# Mutating a minibinder against a DUF1971 protein

The target is a DUF1971 domain-containing protein from Alphaproteobacteria.

Target sequence: MPIPEGHVSTRRSPEFTQDTIPPALRQAHETTHDTWVVIHVLEGRLRYCTISPASETVLEPGRPGEIEPEVKHRVEPLGVVRFYLEFHYPPERHPTPNA

The binder has 94 residues and starts as: MLEKIKEIAVKFFRKNLGLSPDDKFKRVIMRRKGNIYTVEIYHKDEDKEYLVKFELFVDTDTAFWLFVIREKIGDNEYEVIKFEFYFDDEELLQ

Predicted structure:
């Protein structure tokens, strides 16, 4: 399913490496029903796995991954890697900025 | 720094576990590895056991917080049942 038209890309994670990737990303997990995530690989390769149905895709620079809401998945660094996450939220779900 | 991070995390744990603002956790574990700060607790509700973590990543242009709740499903085996990203520490104070 494509990212809903009303969703906005307002936030990104820090860059992660094979040494700084949060352990929970390497374990089966899912996001909330209205959050879409794009995985951007800056260097190296990252295996993107869904659980049900099972699938595997190798991400690399120029080949981003898209994570649909509520799809259980995990990622696995394939050696040295740098990547970050780009978050797409509905406008009403946008985190409150500093006033 | 560490005490402020702990206070934010504990407040957030209470909210997400449905506890009152006055509830106390018996043991709050804090760790630092490089630019990553972790606050975690083990929480038991009825016959279910949870590992609840809040990770803060510093030295970025954007404050970034990762909240994870894991439910124990076996000996040394936990399943992620909640996984949320948060930006700006002010969101955690709401």
């Amino acid at each position: 399913m494509p990212i809903p038209e009303g969703h906005v890309s307002t936030r990104r994670s820090p860059e992660f490496t094979q040494d700084t990737i949060p352990p929970a990303l390497r374990q089966a997990h899912e996001t909330t029903h209205d959050t879409w995530v794009v995985i951007h690989v800056l260097e190296g390769r990252l295996r993107y796995c869904t659980i049900s149905p099972a699938s595997e895709t190798v991400l690399e620079p120029g080949r981003p991954g898209e994570i649909e809401p509520e799809v259980k998945h995990r990622v696995e660094p394939l050696g040295v890697v740098r990547f970050y996450l780009e978050f797409h939220y509905p406008p009403e779900r946008h985190p409150t900025p500093n006033a | 720094m560490l005490e402020k991070i702990k206070e934010i995390a504990v407040k957030f744990f209470r909210k997400n576990l449905g506890l009152s603002p006055d509830d106390k956790f018996k043991r709050v574990i804090m760790r630092r590895k490089g630019n990553i700060y972790t606050v975690e607790i083990y929480h038991k509700d009825e016959d279910k056991e949870y590992l609840v973590k809040f990770e803060l990543f510093v030295d970025t242009d954007t404050a970034f917080w990762l909240f994870v709740i894991r439910e124990k499903i076996g000996d040394n085996e936990y399943e992620v049942i909640k996984f949320e990203f948060y930006f700006d520490d002010e969101e955690l104070l709401q």

The site is mostly loop, including target residues R11 to F16 and Q27 to T32, with a short helix at P23 to L25 and strand residues L85 and F87. Both chains have an F87, so watch which is meant.

All structures and binding effects here are model predictions, not experimental findings. Each step mutates the incumbent, the best design so far.

## Step 1: T60->P and Y78->K

What do T60->P and Y78->K do to affinity for the target?

Prediction: They reduce it sharply.

In the incumbent, binder T60 rests against target P14, and binder Y78 has a backbone hydrogen bond with target Q27. The variant cannot be placed reliably on the target, so neither mutation can be singled out.

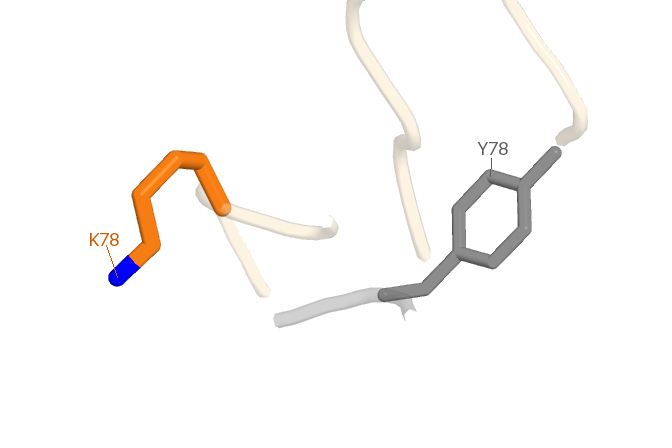
Y78->K overlaid on the incumbent's pose, with the old side chain gray, the new one orange and no target residue (blue in other close-ups) near enough to draw. Here and below, any dashes link polar atoms that lie close in one sampled model; a bond that most other predictions lack is treated as absent in the text.

## Step 2: F83->L and E90->P

Is the variant with F83->L and E90->P an improvement over the incumbent?

Prediction: No, it binds about as well, and the incumbent stays.

Binder F83 touches target A24, L25 and H29. The smaller leucine keeps A24 and H29, while binder F85 picks up L25, which may compensate. Binder position 90 has no lasting contact either way.

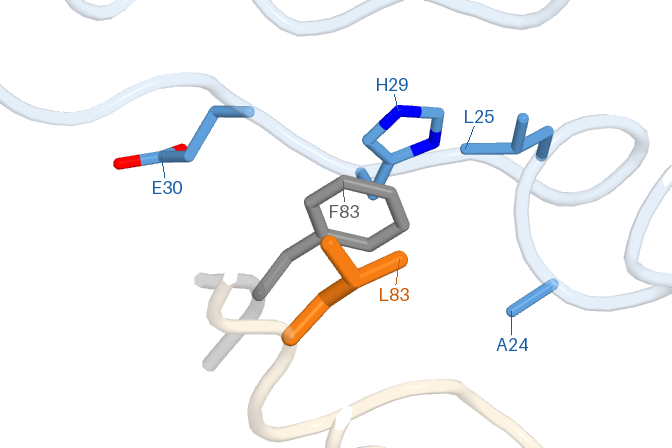
F83->L beside target A24, L25, H29 and E30.

## Step 3: F64->L, E79->N and F83->Y

How do F64->L, E79->N and F83->Y affect complex formation?

Prediction: It is strongly disfavored.

Binder F64 lies against target S13, P14, F16 and F87, whereas binder E79 only grazes target Q27. No dependable pose emerges. Losing the ring at 64 could be responsible, as could adding a hydroxyl at the largely nonpolar contact of 83.

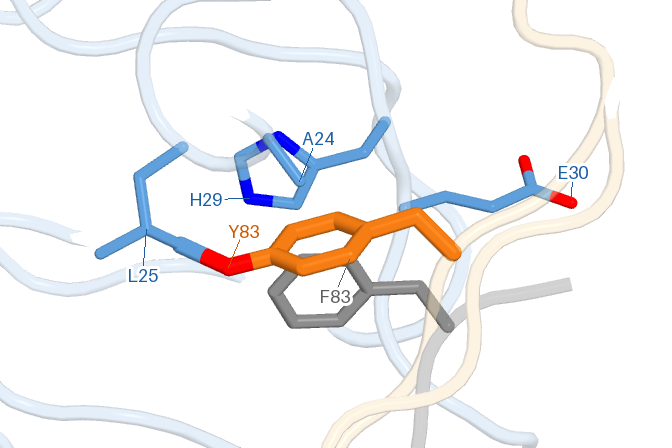
F83->Y beside target A24, L25, H29 and E30.

## Step 4: E84->P and F85->A

Does binding survive E84->P and F85->A intact?

Prediction: No, it weakens greatly.

Alanine removes the binder ring that meets target L85 and F87. Binder E84 only brushes target T32, but proline lacks a backbone NH and may distort the strand. Either could explain why the variant finds no clear placement.

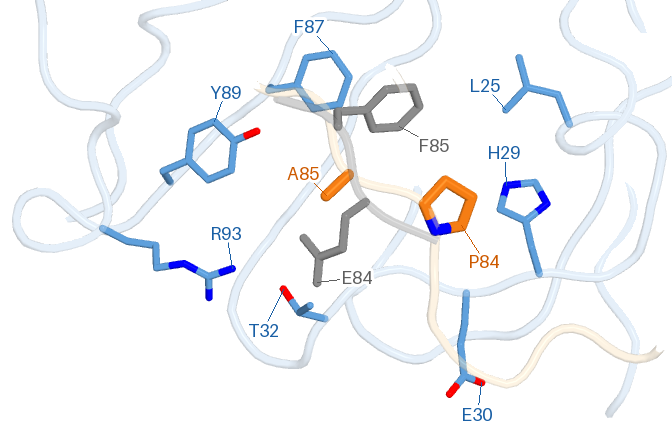
F85->A and E84->P overlaid on the incumbent's pose, near target L25, H29, T32 and F87.

## Step 5: F83->Q and F85->I

Which way do F83->Q and F85->I shift affinity?

Prediction: Downward, by a lot.

These binder phenylalanines cover a surface running from target A24 and L25 to L85 and F87. Polar glutamine and shorter, branched isoleucine probably cover it poorly, though the new pose is too uncertain to tell.

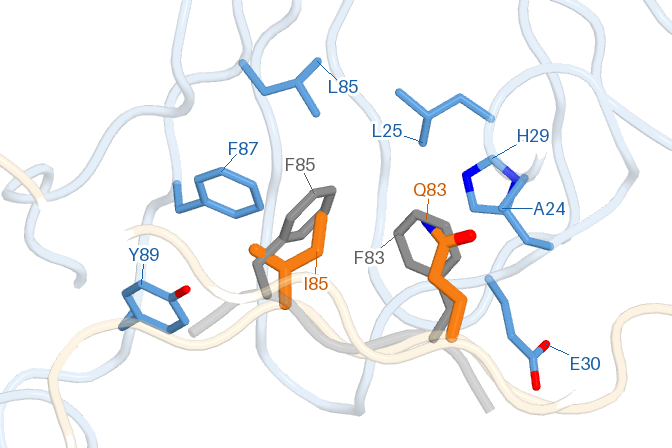
F83->Q and F85->I near target A24, L25, H29, L85 and F87.

## Step 6: F57->N and F85->E

What happens to affinity with F57->N and F85->E?

Prediction: It falls steeply.

Binder F57 sits on target P14, F16 and P22, and binder F85 on target L85 and F87. The model cannot settle on a complex, plausibly because burying an amide and a charge against nonpolar groups is costly.

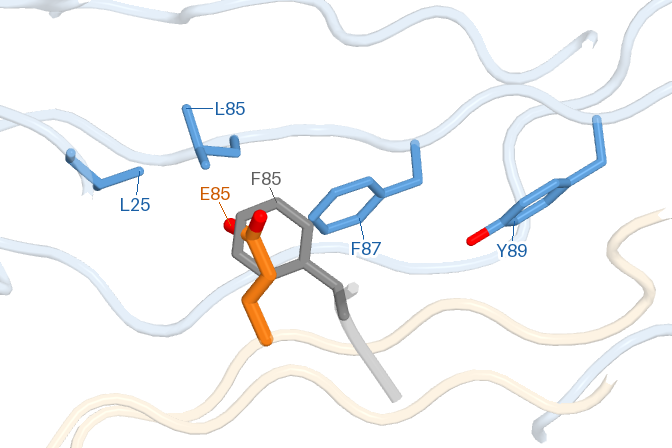
F85->E near target L25, L85, F87 and Y89.

## Step 7: F83->Y and F87->Y

Do F83->Y and F87->Y improve on the incumbent?

Prediction: No, binding is far weaker.

Binder F87 nestles among target R11, R12, F87 and Y89, while binder F83 meets the short helix. Both rings remain, yet the binder loses its defined position. At least one added hydroxyl may lack room or a hydrogen-bond partner.

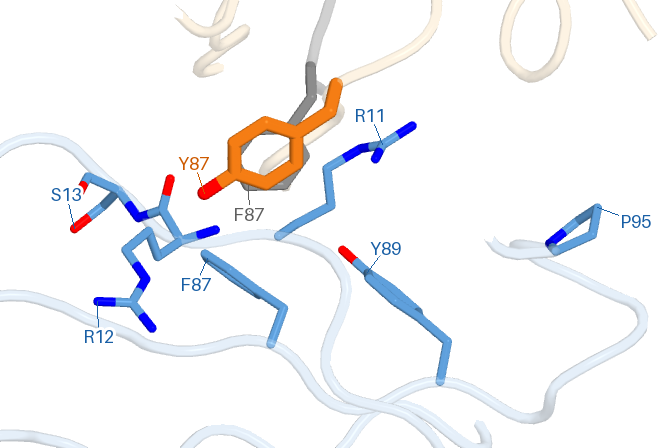
F87->Y among target R11, R12, F87, Y89 and P95.

## Step 8: R70->E and Y78->R

What is the effect of R70->E and Y78->R on complex formation?

Prediction: It is heavily disfavored.

Binder R70 and Y78 both hydrogen-bond with target Q27, the latter through a backbone bond. Reversing one charge and adding another may unsettle this edge, but there is no trustworthy pose to confirm it.

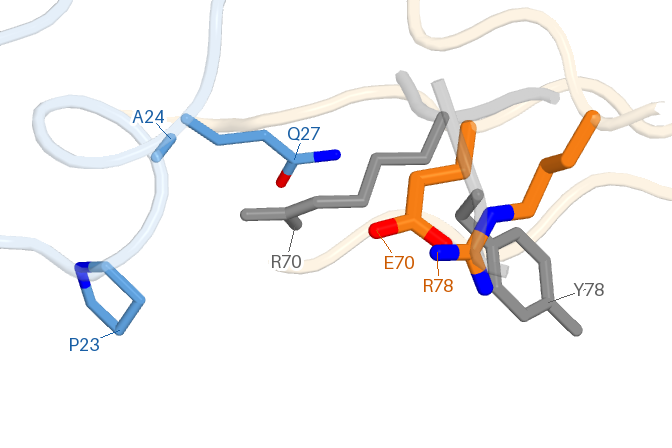
R70->E and Y78->R overlaid on the incumbent's pose, near target P23, A24 and Q27.

## Step 9: R70->L, E79->N and F83->V

Does binding hold up under R70->L, E79->N and F83->V?

Prediction: No, it weakens.

Target Q27 loses its hydrogen bonds with binder positions 70 and 78 and its faint touch with 79. Binder V83 reaches only target H29, although binder F85 takes up target L25. Valine may be too short, and the looser hold on Q27 may add to the cost.

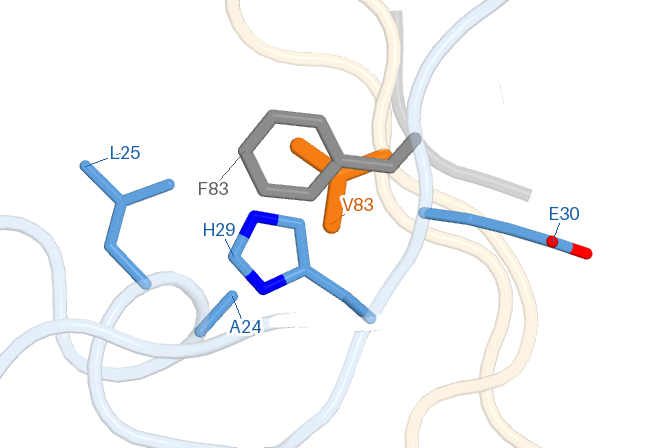
F83->V beside target A24, L25, H29 and E30.

## Step 10: F57->L, R70->E and F87->M

Where does affinity move with F57->L, R70->E and F87->M?

Prediction: Sharply downward.

The binder gives up rings facing target F16 and Y89, along with the arginine that bonds to target Q27. Hydrophobic replacements may not match those flat rings, but with the placement unresolved, the charge reversal is equally suspect.

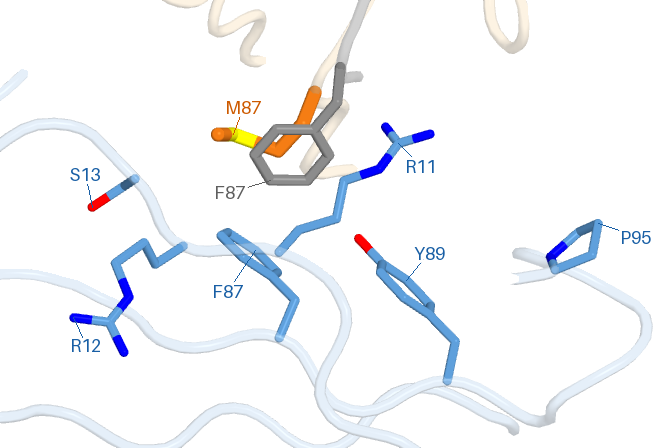
F87->M among target R11, R12, F87, Y89 and P95.

## Step 11: F64->V and E90->R

What do F64->V and E90->R do to affinity?

Prediction: They reduce it greatly.

No convincing complex forms. Binder E90 has no regular partner on the target, so the likelier cause is valine failing to fill the space that binder F64 occupies against target S13, P14, F16 and F87.

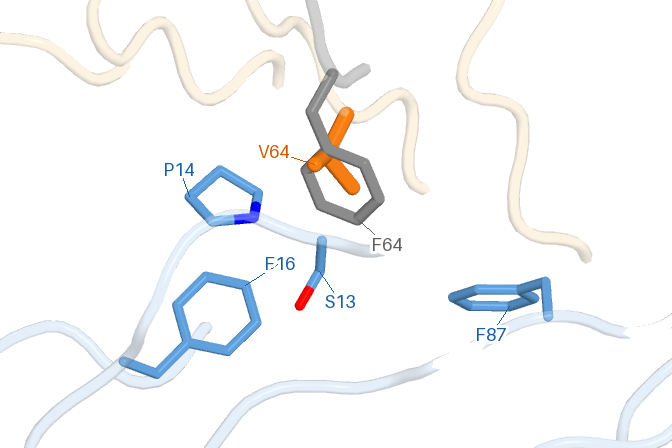
F64->V beside target S13, P14, F16 and F87.

## Step 12: D23->A and R70->Y

Is the variant with D23->A and R70->Y an improvement?

Prediction: Yes, it binds better and becomes the incumbent.

Binder Y70 trades arginine's hydrogen bond to target Q27 for a light touch on A24 and Q27. Binder loop position 23 stays out of steady contact. That bond is evidently dispensable here, but the contacts do not explain the gain.

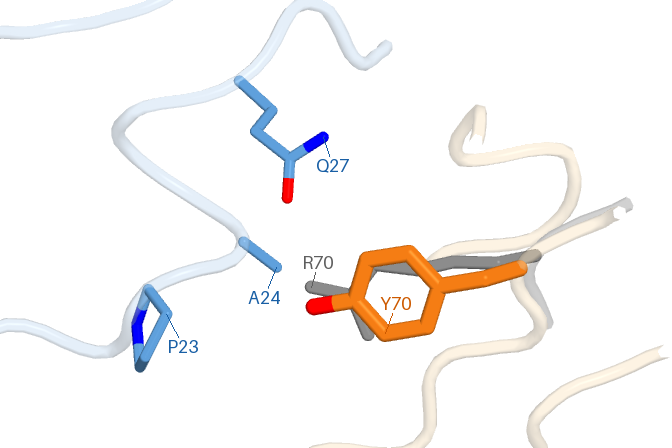
R70->Y near target P23, A24 and Q27.

## Step 13: T62->R and F83->L

How does complex formation respond to T62->R and F83->L?

Prediction: It is favored, and both mutations carry forward.

Binder T62 has no stable contact, but the longer arginine hydrogen-bonds to the backbone of target R12, despite their neighboring positive charges. Binder L83 keeps target A24 and H29 while releasing L25, and binder V80 gains A24. Since F83->L was part of a neutral pair in step 2, R62 may be the contributor, though it is never tested alone.

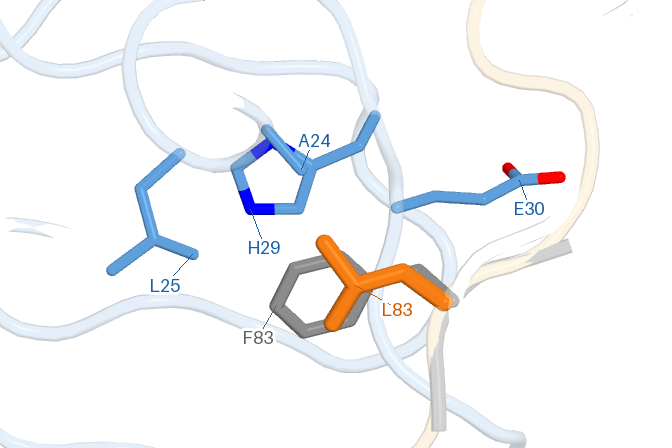
F83->L beside target A24, L25, H29 and E30.

## Step 14: T60->A and F85->Y

Does binding come through T60->A and F85->Y intact?

Prediction: No, it weakens.

Binder position 60 now has no persistent contact with either side chain. Binder Y85 still meets target L85 and F87, but the hydrogen bonds from binder R62 to target R12 and binder Y78 to target Q27 disappear. Accommodating the hydroxyl may shift the binder.

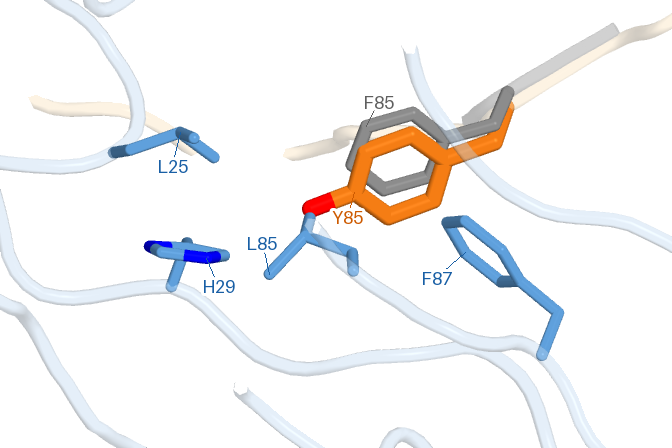
F85->Y near target L25, H29, L85 and F87.

## Step 15: D61->P, A63->V and D88->S

In which direction do D61->P, A63->V and D88->S move affinity?

Prediction: Upward, and this variant becomes the incumbent.

Binder D88 by now only skims target R11, whereas serine sits against target P97. Binder I8 also reaches P97, binder K15 bonds to the backbone of target A99, and binder D59 meets target P14. In exchange, binder R62 loses its bond to target R12, binder F87 leaves R12, and binder V80 leaves target H29.

Binder positions 61 and 63 make no steady contact before or after, though proline may stiffen the loop and valine suits a strand. Engaging the target's tail plausibly helps, but the credit belongs to the set.

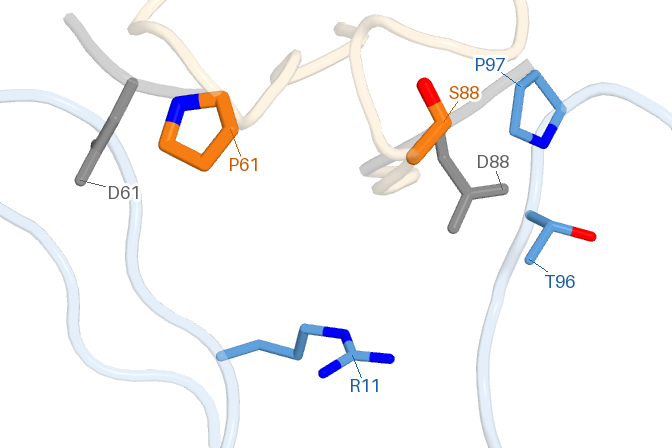
D88->S and D61->P, with target R11, T96 and P97.

## Step 16: V68->I and L83->R

What becomes of affinity with V68->I and L83->R?

Prediction: It drops a long way.

Binder I68 keeps valine's contact with target A24, but binder R83 loses A24 and retains only H29. Binder K15 and L92 also let go of target A99 and P97. A charge in a largely nonpolar spot seems the likelier problem.

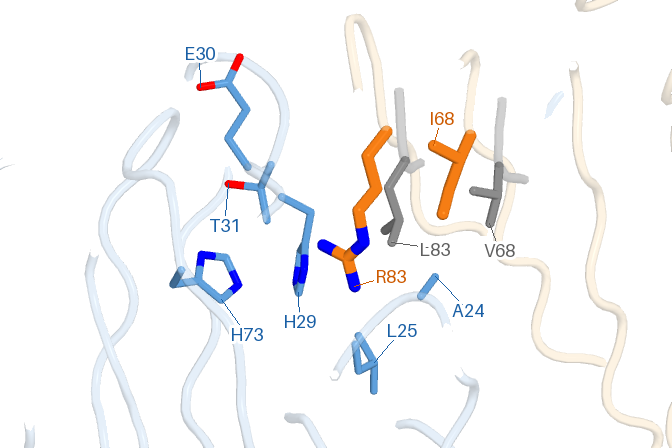
L83->R and V68->I near target A24, L25, H29 and E30.

## Step 17: F64->Y and E84->D

Does the variant with F64->Y and E84->D beat the incumbent?

Prediction: No, it binds far more weakly.

Binder Y64 holds target S13 and P14 but loses F16 and F87, suggesting that the hydroxyl keeps the ring from seating. The shorter binder D84 hardly reaches target T32, which E84 now contacts. A new salt bridge from binder E91 to target R11 comes with lost tail contacts for binder I8 and K15.

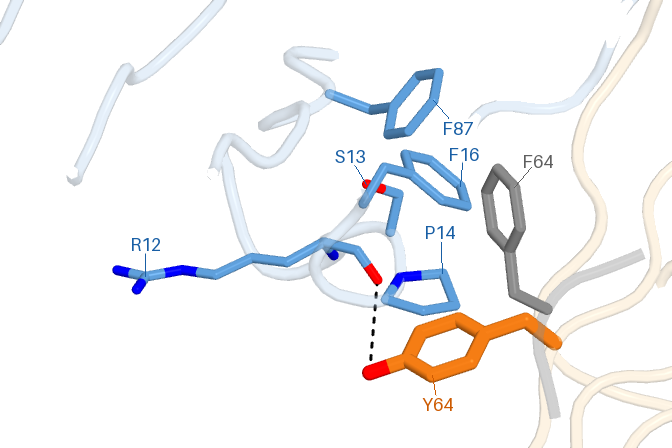
F64->Y beside target S13, P14, F16 and F87.

## Step 18: I8->V, E55->M and F64->M

How do I8->V, E55->M and F64->M affect complex formation?

Prediction: It is strongly disfavored.

Binder M64, like tyrosine, loses target F16 and F87. Binder V8 falls short of target P97, and binder K15 loses its bond to target A99. Binder M55 lies against target P22, which glutamate only grazes, but that apparently cannot offset the losses.

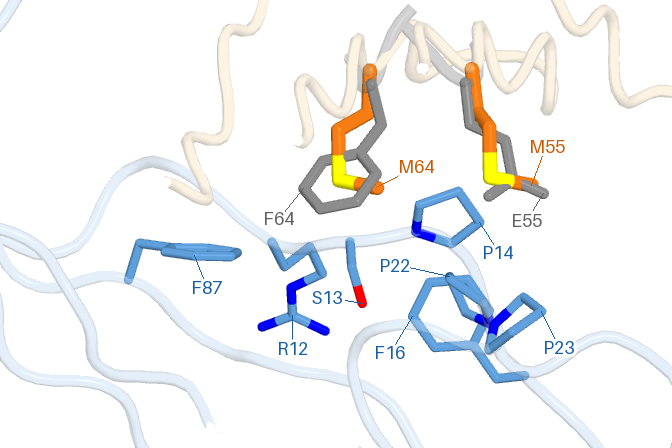
F64->M and E55->M near target P14, F16, P22, P23 and F87.

## The resulting design

The best design comes from step 15 and is predicted to bind far better than the start, with a confidently modelled interface. It carries D23->A, D61->P, T62->R, A63->V, R70->Y, F83->L and D88->S.

Final sequence: MLEKIKEIAVKFFRKNLGLSPDAKFKRVIMRRKGNIYTVEIYHKDEDKEYLVKFELFVDTPRVFWLFVIYEKIGDNEYEVIKLEFYFSDEELLQ

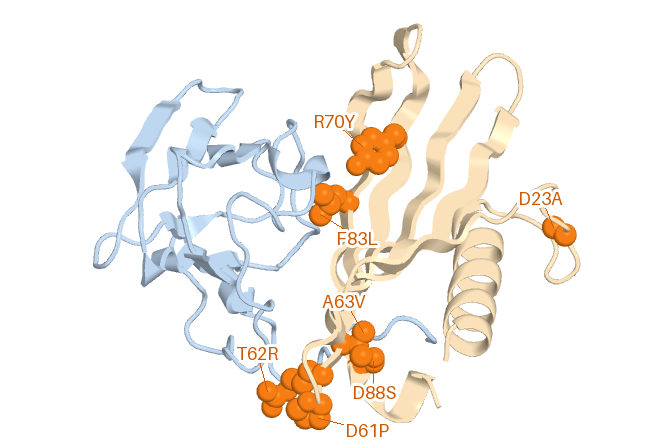
The final complex, with the target pale blue, the binder pale orange and side chains that differ from the start as orange spheres.

## What this target wants

The predictions favor a hydrophobic sheet face with phenylalanine at binder positions 57, 64, 85 and 87, covering the target around P14, F16, L85 and F87. Every variant that alters one fares worse, although each also carries other mutations. The case is strongest at 64 and 85. Binder position 83 accepts phenylalanine or leucine, both nonpolar and long enough to reach target A24 and H29.

Around that core, the predictions favor keeping binder Y78 at target Q27 and holding the target's P95 to A99 tail through binder I8, F12, K15, W65, Y86, F87, S88 and L92. Gains come from sets of mutations mostly at or beyond the rim, including tyrosine at 70, arginine at 62 and serine at 88.

They argue against putting charges, polar groups or much smaller side chains in the core, where even variants with tyrosine in place of phenylalanine are consistently predicted to bind more weakly.